Biochemist: Which surface does this nanobody cover on its target, an HPt domain-containing protein from a Nitrospinaceae bacterium?

The target sequence is: MDLQDGKCNRQRIVVNIDPDLEELIPGYLGNRLKDIQNAQALLSTGDFESIQRMGHTMKGSGGGYGFDFISAIGLALEEDAKEKNVKNIQASLNSLCDFLERVQVVYK

The starting nanobody is: QVQLVESGGGLVQAGGSLRLSCAASGFTSSLRFVAWYRQAPGKEREWVAAIVTKSGEAKYADSVKGRFTISRDNAKNTVYLQMNSLKPEDTAVYYCYVINGSIYWGQGTQVTVSA

Co-folded model of the target and the binder:
């Protein structure tokens, strides 16, 4: 199955999370979906500074919740916003969306 | 045409090292964000490491911190994963993942770590 073509869209991405965080995880991930929506609105108005702050916050929070990939996306988003690179911002948001659709959280 | 080619996989004894490469072609610009994922037999795919190639800043999954290093050669449009102190549980197909306008996956390279 070649995921580059989008023909298989159900390959799961597993993330192992400390059970002590279980009650917090749905809210944390739900807020990332809201971040995607908010970033689209910020792009439409050219508010790169707010997108940069969003990226910075995401970079700083992901690791603490067990989502190092989200921290990596936050880093990319922060740098893209500094460059005012709309195309790259959108690509980072698409990647975050794809991750959220595929993530399978395992508490252990 | 855009292509990602992983290489450097193979069979290695526990404690050994391998260096994976992800070479990109057909992109109109330098790579920007590159990650490695891996998928062990019978398991779901999991993230391993990522690098933002302009700054060189990297992030790692806890399971590989201190053992794996991701790096880049922007002139060659290539990203590397240096894997040291390999363990049998590192056995997996390793996939390159690129964000550059769209999302691209490589076809994978097999890493097998024997006890």
């Amino acid at each position: 199955m070649d995921l580059q073509d989008g023909k298989c869209n159900r390959q799961r991405i597993v993330v192992n999370i400390d059970p002590d965080l279980e009650e917090l995880i749905p809210g944390y991930l739900g807020n990332r979906l809201k971040d995607i929506q908010n970033a689209q609105a910020l792009l439409s108005t050219g508010d790169f500074e707010s997108i940069q702050r969003m990226g910075h916050t995401m970079k700083g929070s992901g690791g603490g919740y067990g989502f190092d990939f989200i921290s990596a996306i936050g880093l990319a988003l922060e740098e893209d916003a500094k460059e005012k690179n709309v195309k790259n911002i959108q690509a980072s948001l698409n990647s975050l969306c794809d991750f959220l659709e595929r993530v399978q959280v395992v508490y252990k | 045409q855009v292509q990602l080619v992983e290489s450097g996989g193979g069979l290695v004894q526990a404690g050994g090292s391998l260096r994976l490469s992800c070479a990109a072609s057909g992109f109109t610009s330098s790579l920007r964000f590159v990650a490695w994922y891996r998928q062990a037999p019978g398991k779901e795919r999991e993230w391993v490491a990522a690098i933002v190639t302009k700054s060189g800043e990297a992030k790692y999954a806890d399971s590989v911190k201190g053992r794996f290093t991701i790096s880049r050669d922007n002139a060659k449009n290539t990203v590397y994963l240096q894997m040291n102190s390999l363990k049998p549980e590192d056995t997996a197909v390793y996939y390159c993942y690129v964000i550059n306008g769209s999302i691209y996956w490589g076809q994978g390279t097999q890493v097998t770590v024997s006890a």

Structural biologist: It covers a mostly helical face, with a hydrophobic patch bordered by polar and charged residues, plus a nearby strand and loop. All structures and binding effects here are computed rather than measured. Numbering runs sequentially along each chain, without an antibody scheme, and each variant is compared with the best design so far.

Biochemist: What does changing the binder's Phe33 to Pro do, in CDR1?

Structural biologist: The predicted effect is negative. Phe33 rests on the target's hydrophobic Phe69, Ala72, Ile73 and Ala76, and with proline no reliable complex emerges. Proline probably covers too little of that patch, and may distort the backbone.

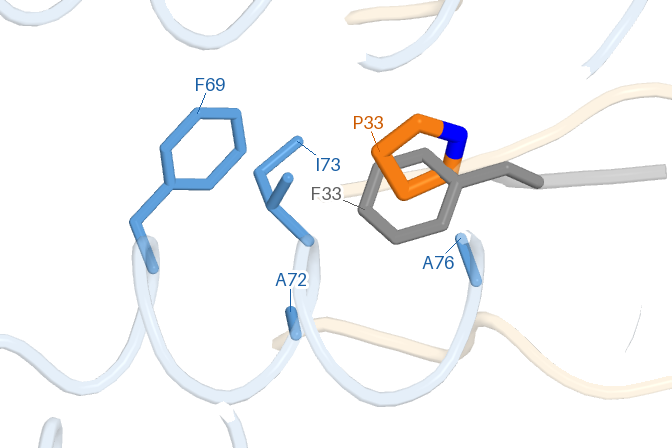
Binder Phe33 to Pro, with the old side chain gray, the new one orange, and target Phe69, Ala72, Ile73 and Ala76 blue. Dashes in these pictures mark polar contacts in a single prediction; only those that persist from model to model count as bonds in the text.

Biochemist: And Ile99 to Ser, in CDR3?

Structural biologist: Computed binding goes up, and Ser99 is carried forward. Isoleucine lies against the target's Ala91 and Ser95, whereas serine hydrogen-bonds to the Ala91 backbone and to Ser95, suggesting that this spot suits a small polar group. The binder's Tyr97 also gains contact with target Phe69, though its Glu44 lets go of target Arg12.

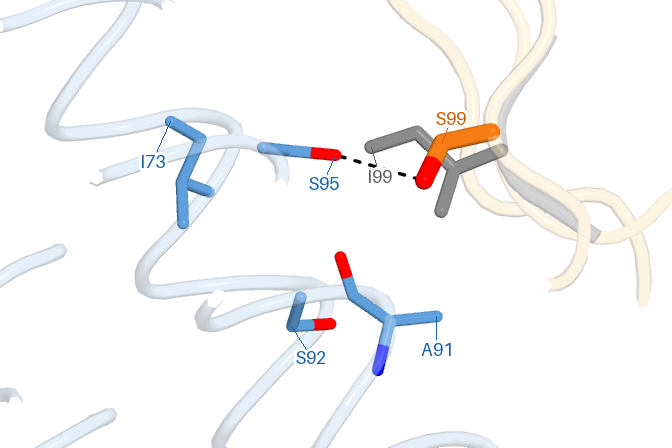
Ile99 to Ser, with target Ile73, Ala91, Ser92 and Ser95.

Biochemist: What about Gly101 to Gln, in the same loop?

Structural biologist: It is predicted to stabilize the complex greatly, so Gln101 joins Ser99 in the best design so far. Glycine only grazes the target's Ala91 and Asn94, while glutamine reaches its Lys87. The longer side chain plausibly buries surface that glycine leaves open.

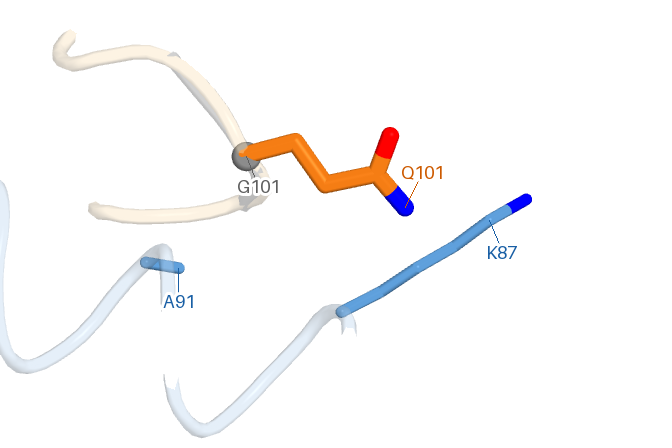
Gly101 to Gln, with target Lys87 and Ala91.

Biochemist: How does Ala58 to Thr fare, in CDR2?

Structural biologist: It is computed to be unfavorable. Alanine just brushes the target's Leu75, and threonine has no consistent partner, although binder Lys59 now meets Leu75. These contacts don't explain the loss.

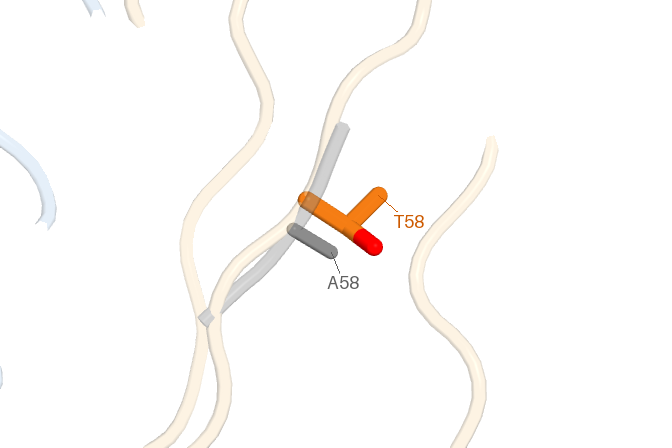
Ala58 to Thr, with no target residue near enough to draw.

Biochemist: Suppose Arg32 to Gly, in CDR1, comes with Ala58 to Gln?

Structural biologist: Computed binding goes down sharply, and the binder can't be placed with confidence. Arg32 normally forms a salt bridge with the target's Asp80, leans on its Asn88 and hydrogen-bonds to its Ser92. Glycine has no side chain for that work, but the change at position 58, near target Leu75, may share the blame.

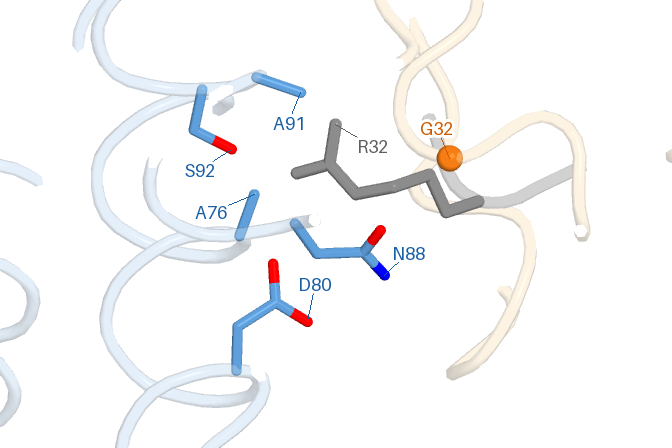
Arg32 to Gly, with target Asp80, Asn88 and Ser92.

Biochemist: What of Ser55 to Leu in CDR2, with Ile103 to His in CDR3?

Structural biologist: The predicted effect is strongly negative. Ser55 hydrogen-bonds to target Glu79, and Ile103 sits against target Asp98; the variant has no dependable binding arrangement. Leucine lacks serine's hydroxyl and histidine alters shape and polarity, so either could be responsible.

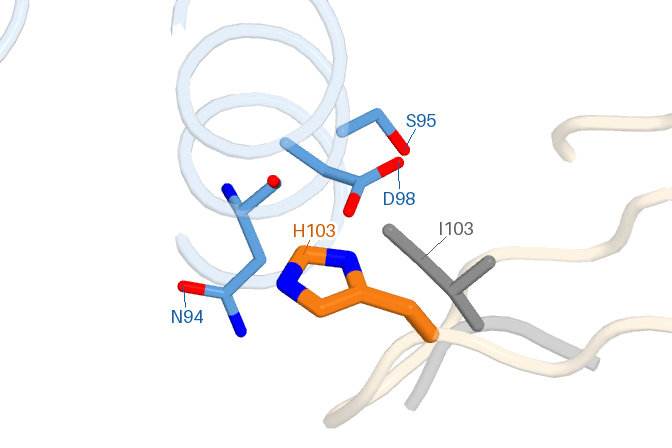
Ile103 to His, with target Asn94, Ser95 and Asp98.

Biochemist: And Asn100 to Asp, in CDR3?

Structural biologist: Computed binding goes down. Asparagine makes no lasting contact with the target, and aspartate merely skims target Ala91. Added negative charge may be unwelcome near this rather acidic face, but the contacts give no clear reason.

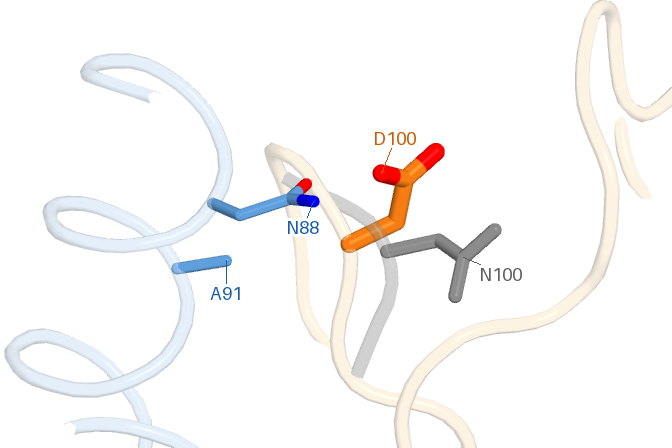
Asn100 to Asp, with target Asn88 and Ala91.

Biochemist: What happens with Arg32 to Tyr?

Structural biologist: That is predicted to destabilize the complex severely, leaving its geometry uncertain. Tyrosine offers bulk and a hydroxyl, but no positive charge for the target's Asp80, which is probably what it misses.

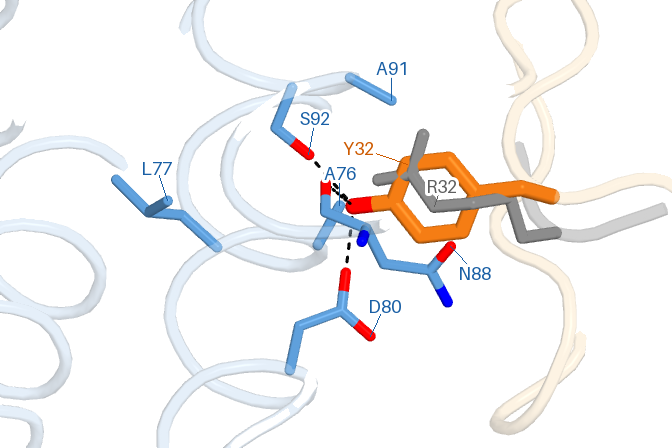
Arg32 to Tyr, with target Asp80, Asn88 and Ser92.

Biochemist: How about Val52 to Pro, in CDR2?

Structural biologist: The change is computed to be unfavorable. Valine contacts the target's Leu75, Ala76 and Glu79; proline trades Glu79 for Ala72, and binder Thr53 settles against that helix. Meanwhile binder Lys54 loses its salt bridge to target Glu83, which may outweigh the new packing.

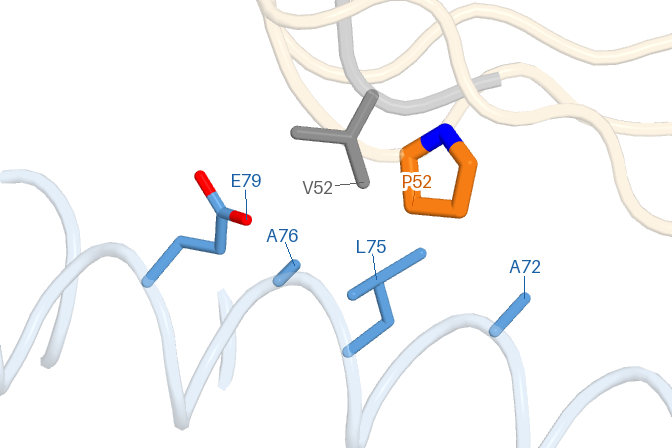
Val52 to Pro, with target Ala72, Leu75, Ala76 and Glu79.

Biochemist: And Ala58 to Leu?

Structural biologist: Computed binding goes down a long way. Leucine gives up alanine's faint touch on target Leu75 and finds no steady replacement. Binder Val52 also loses target Glu79, and Ser99 its hydrogen bond to target Ala91. Since threonine also does worse, extra bulk here may disturb how CDR2 sits.

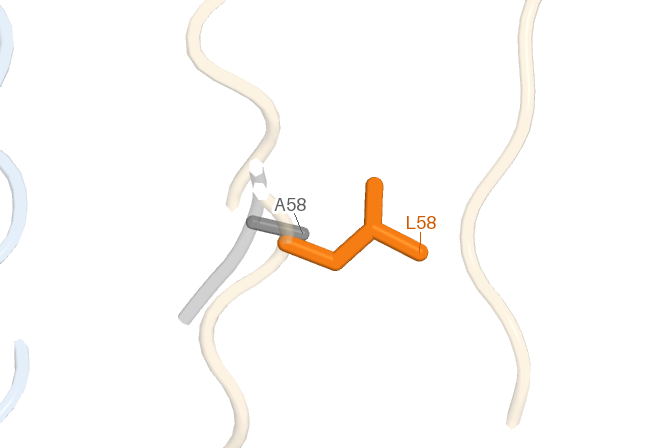
Ala58 to Leu, with no target residue within drawing range.

Biochemist: What does Ala50 to Asp do, also in CDR2?

Structural biologist: It has a large negative predicted effect, and no convincing complex forms. Alanine lightly touches the target's Ala72. Aspartate would presumably bury a charge beside the hydrophobic patch, near the like charge of target Asp68.

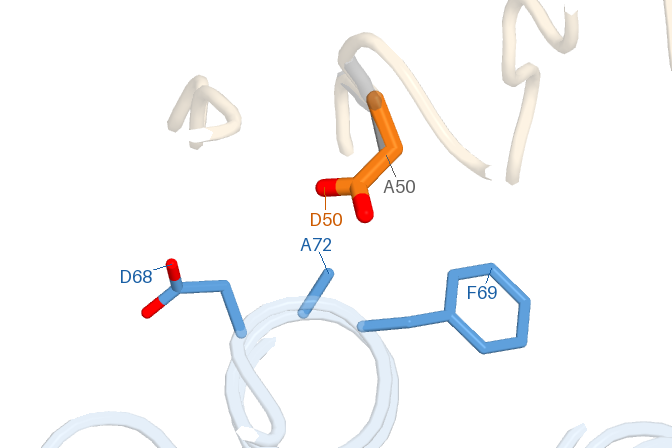
Ala50 to Asp, laid onto the earlier design's pose, with target Asp68, Phe69 and Ala72.

Biochemist: What about Phe33 to Trp?

Structural biologist: It is computed to be highly unfavorable. In the best design so far, Phe33 fits against the target's Phe69, Ala72 and Ala76; with tryptophan, the binder's position is unresolved. Being aromatic seems insufficient, perhaps because the larger ring doesn't fit.

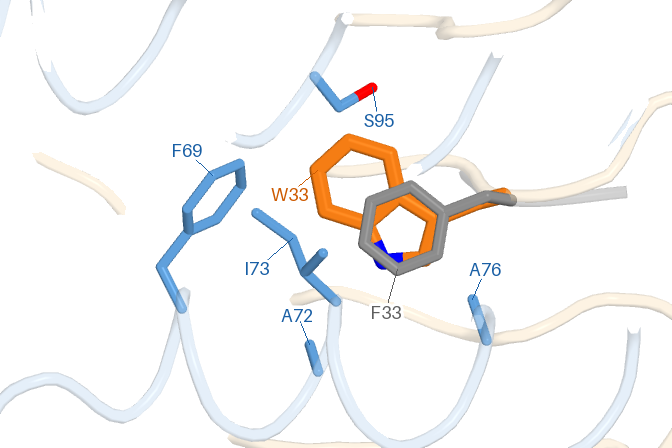
Phe33 to Trp, with target Phe69, Ala72, Ile73 and Ala76.

Biochemist: And Phe33 to Ile together with Lys54 to Asp, in CDR2?

Structural biologist: The pair is predicted to destabilize the complex greatly, with no trustworthy structure to inspect. Isoleucine removes the flat ring from the hydrophobic patch, while aspartate puts a like charge where lysine pairs with target Glu83. Both are plausible costs, and this variant can't separate them.

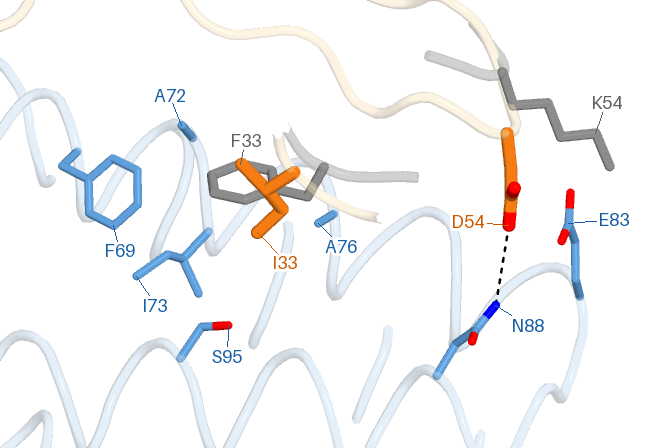
Phe33 to Ile and Lys54 to Asp, with target Phe69, Ala72, Ala76 and Glu83.

Biochemist: How does Ser99 to Ile fare alongside Ile103 to Thr?

Structural biologist: Computed binding goes down steeply. Ile99 touches the target's Ala91, Ser92 and Ser95 without serine's hydrogen bonds, and Thr103 loses target Asp98, scarcely reaching Ala91. New contacts elsewhere, including a salt bridge from binder Lys65 to target Asp68, don't compensate. This fits serine's earlier advantage, though threonine may contribute.

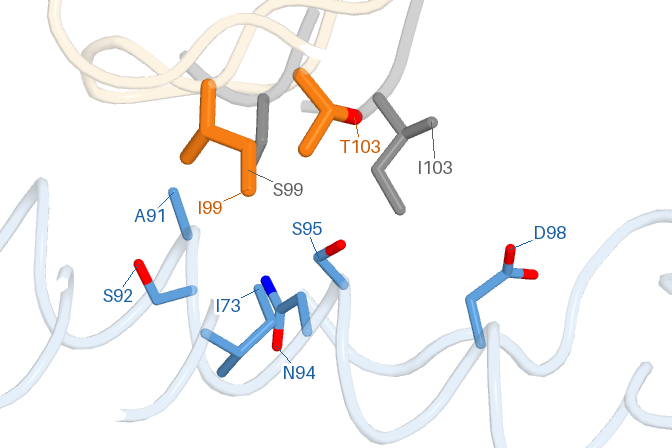
Ser99 to Ile and Ile103 to Thr, with target Ala91, Ser92, Ser95 and Asp98.

Biochemist: What of Phe33 to Leu with Gln101 to Gly?

Structural biologist: Their predicted effect is negative. Leucine loses the target's Phe69 and only brushes its Ala72, Ile73 and Ala76, while glycine gives up target Lys87. Packing thins at both sites, and since glutamine already outperforms glycine, leucine's own cost is unclear.

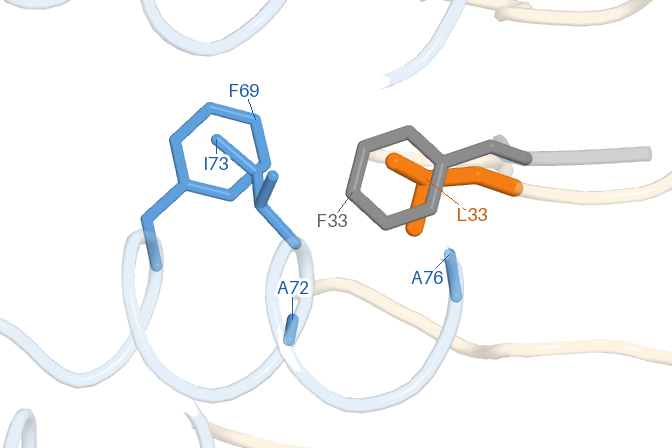
Phe33 to Leu, with target Phe69, Ala72, Ile73 and Ala76.

Biochemist: And Arg32 to Trp?

Structural biologist: This is computed to be very unfavorable, and yields no well-defined complex. A rigid, neutral ring probably can't reproduce arginine's links to the target's Asp80 and Ser92.

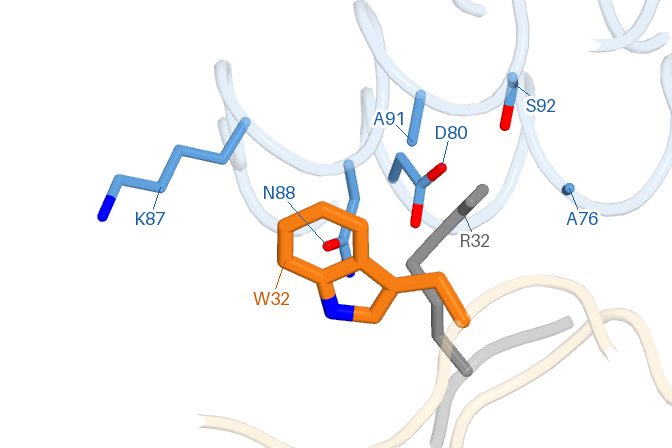
Arg32 to Trp, with target Asp80, Lys87, Asn88 and Ser92.

Biochemist: What about Arg32 to Thr?

Structural biologist: Computed binding again goes far down, with the binder's placement in doubt. Threonine is polar, but short and uncharged. Large and small neutral replacements both lose, which suggests that charge and reach toward target Asp80 matter.

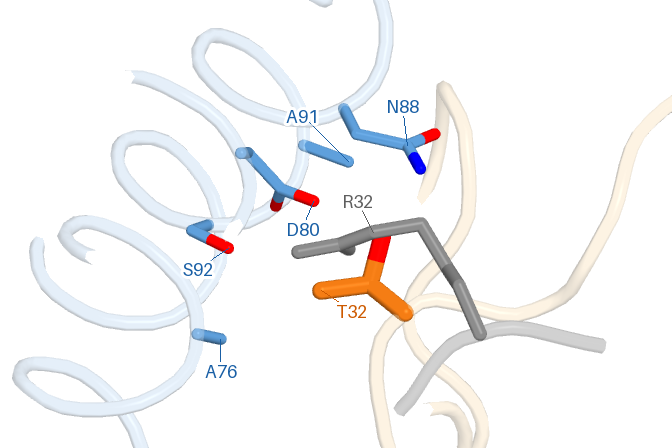
Arg32 to Thr, with target Asp80, Asn88 and Ser92.

Biochemist: What happens with Val52 to Pro and Lys59 to Phe, both in CDR2?

Structural biologist: The predicted effect is strongly positive, and both changes are kept. The binder's Lys59 contacts target Ala72, whereas Phe59 spreads across the target's Ser71, Ala72 and Leu75. Pro52 also meets Ala72 and Leu75, and binder Thr53 takes over valine's contacts with target Ala76 and Glu79. Binder Lys54 keeps its salt bridge this time, though Ser99 loses its bond to target Ala91. Proline alone is unfavorable, so Phe59 appears to make the difference, probably by covering nonpolar helix surface. Whether it needs the proline isn't established.

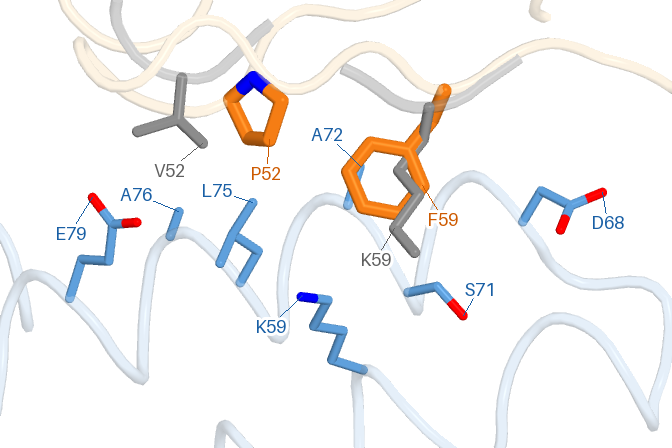
Lys59 to Phe and Val52 to Pro, with target Ser71, Ala72, Leu75, Ala76 and Glu79.

Biochemist: And Pro52 to Val with Ile103 to Thr?

Structural biologist: Together they are predicted to destabilize the complex substantially. Valine contacts the target's Leu75 and Ala76, but binder Thr53 loses both, and Phe33 loses Ala76. Thr103 leaves target Asp98 and hardly reaches target Ser95. Proline may suit the loop once Phe59 is present, but threonine could equally explain the drop.

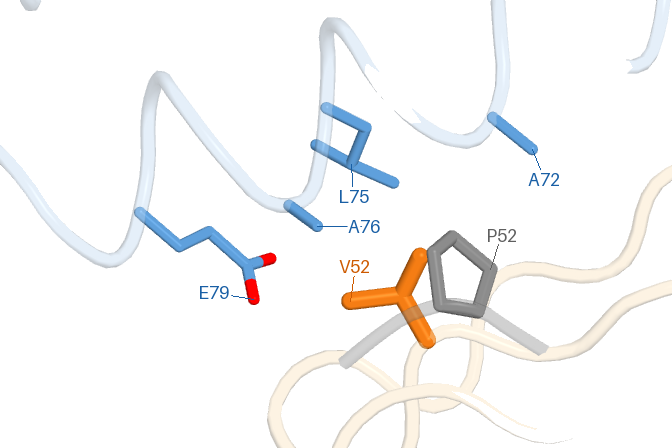
Pro52 to Val, with target Ala72, Leu75, Ala76 and Glu79.

Biochemist: Which design comes out best overall?

Structural biologist: The one combining Ile99 to Ser, Gly101 to Gln, Val52 to Pro and Lys59 to Phe. Its computed binding is far above that of the start, and its interface is confidently predicted.

Its sequence is: QVQLVESGGGLVQAGGSLRLSCAASGFTSSLRFVAWYRQAPGKEREWVAAIPTKSGEAFYADSVKGRFTISRDNAKNTVYLQMNSLKPEDTAVYYCYVSNQSIYWGQGTQVTVSA

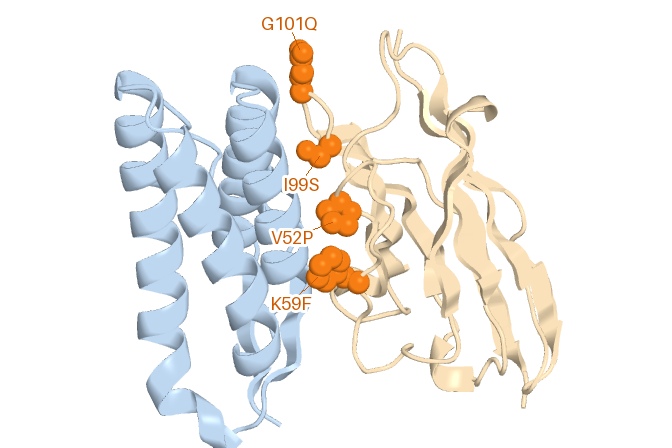
The whole final complex, with the target pale blue, the binder pale orange, and side chains that differ from the start as orange spheres.

Biochemist: So what does this target want from a binder?

Structural biologist: The predictions favor well-fitted hydrophobic cover on the helix running from target Phe69 to Ala76. The binder supplies it through Phe33 and Phe59, the latter accompanied by Pro52, while its framework Tyr37 and Trp47 also meet Phe69. Around that core, they favor a long, positive Arg32 for target Asp80, a small hydrogen-bonding Ser99 for target Ser95, and Gln101 reaching target Lys87. Keeping Lys54 opposite target Glu83 and Ile103 against target Asp98 also looks prudent, although neither is changed alone.

They disfavor neutral residues at binder position 32, proline or tryptophan at 33, aspartate at 50 or 100, and larger side chains in place of Ala58. Positions 50, 58 and 100 make little or no contact with the target, yet changing them still lowers predicted binding.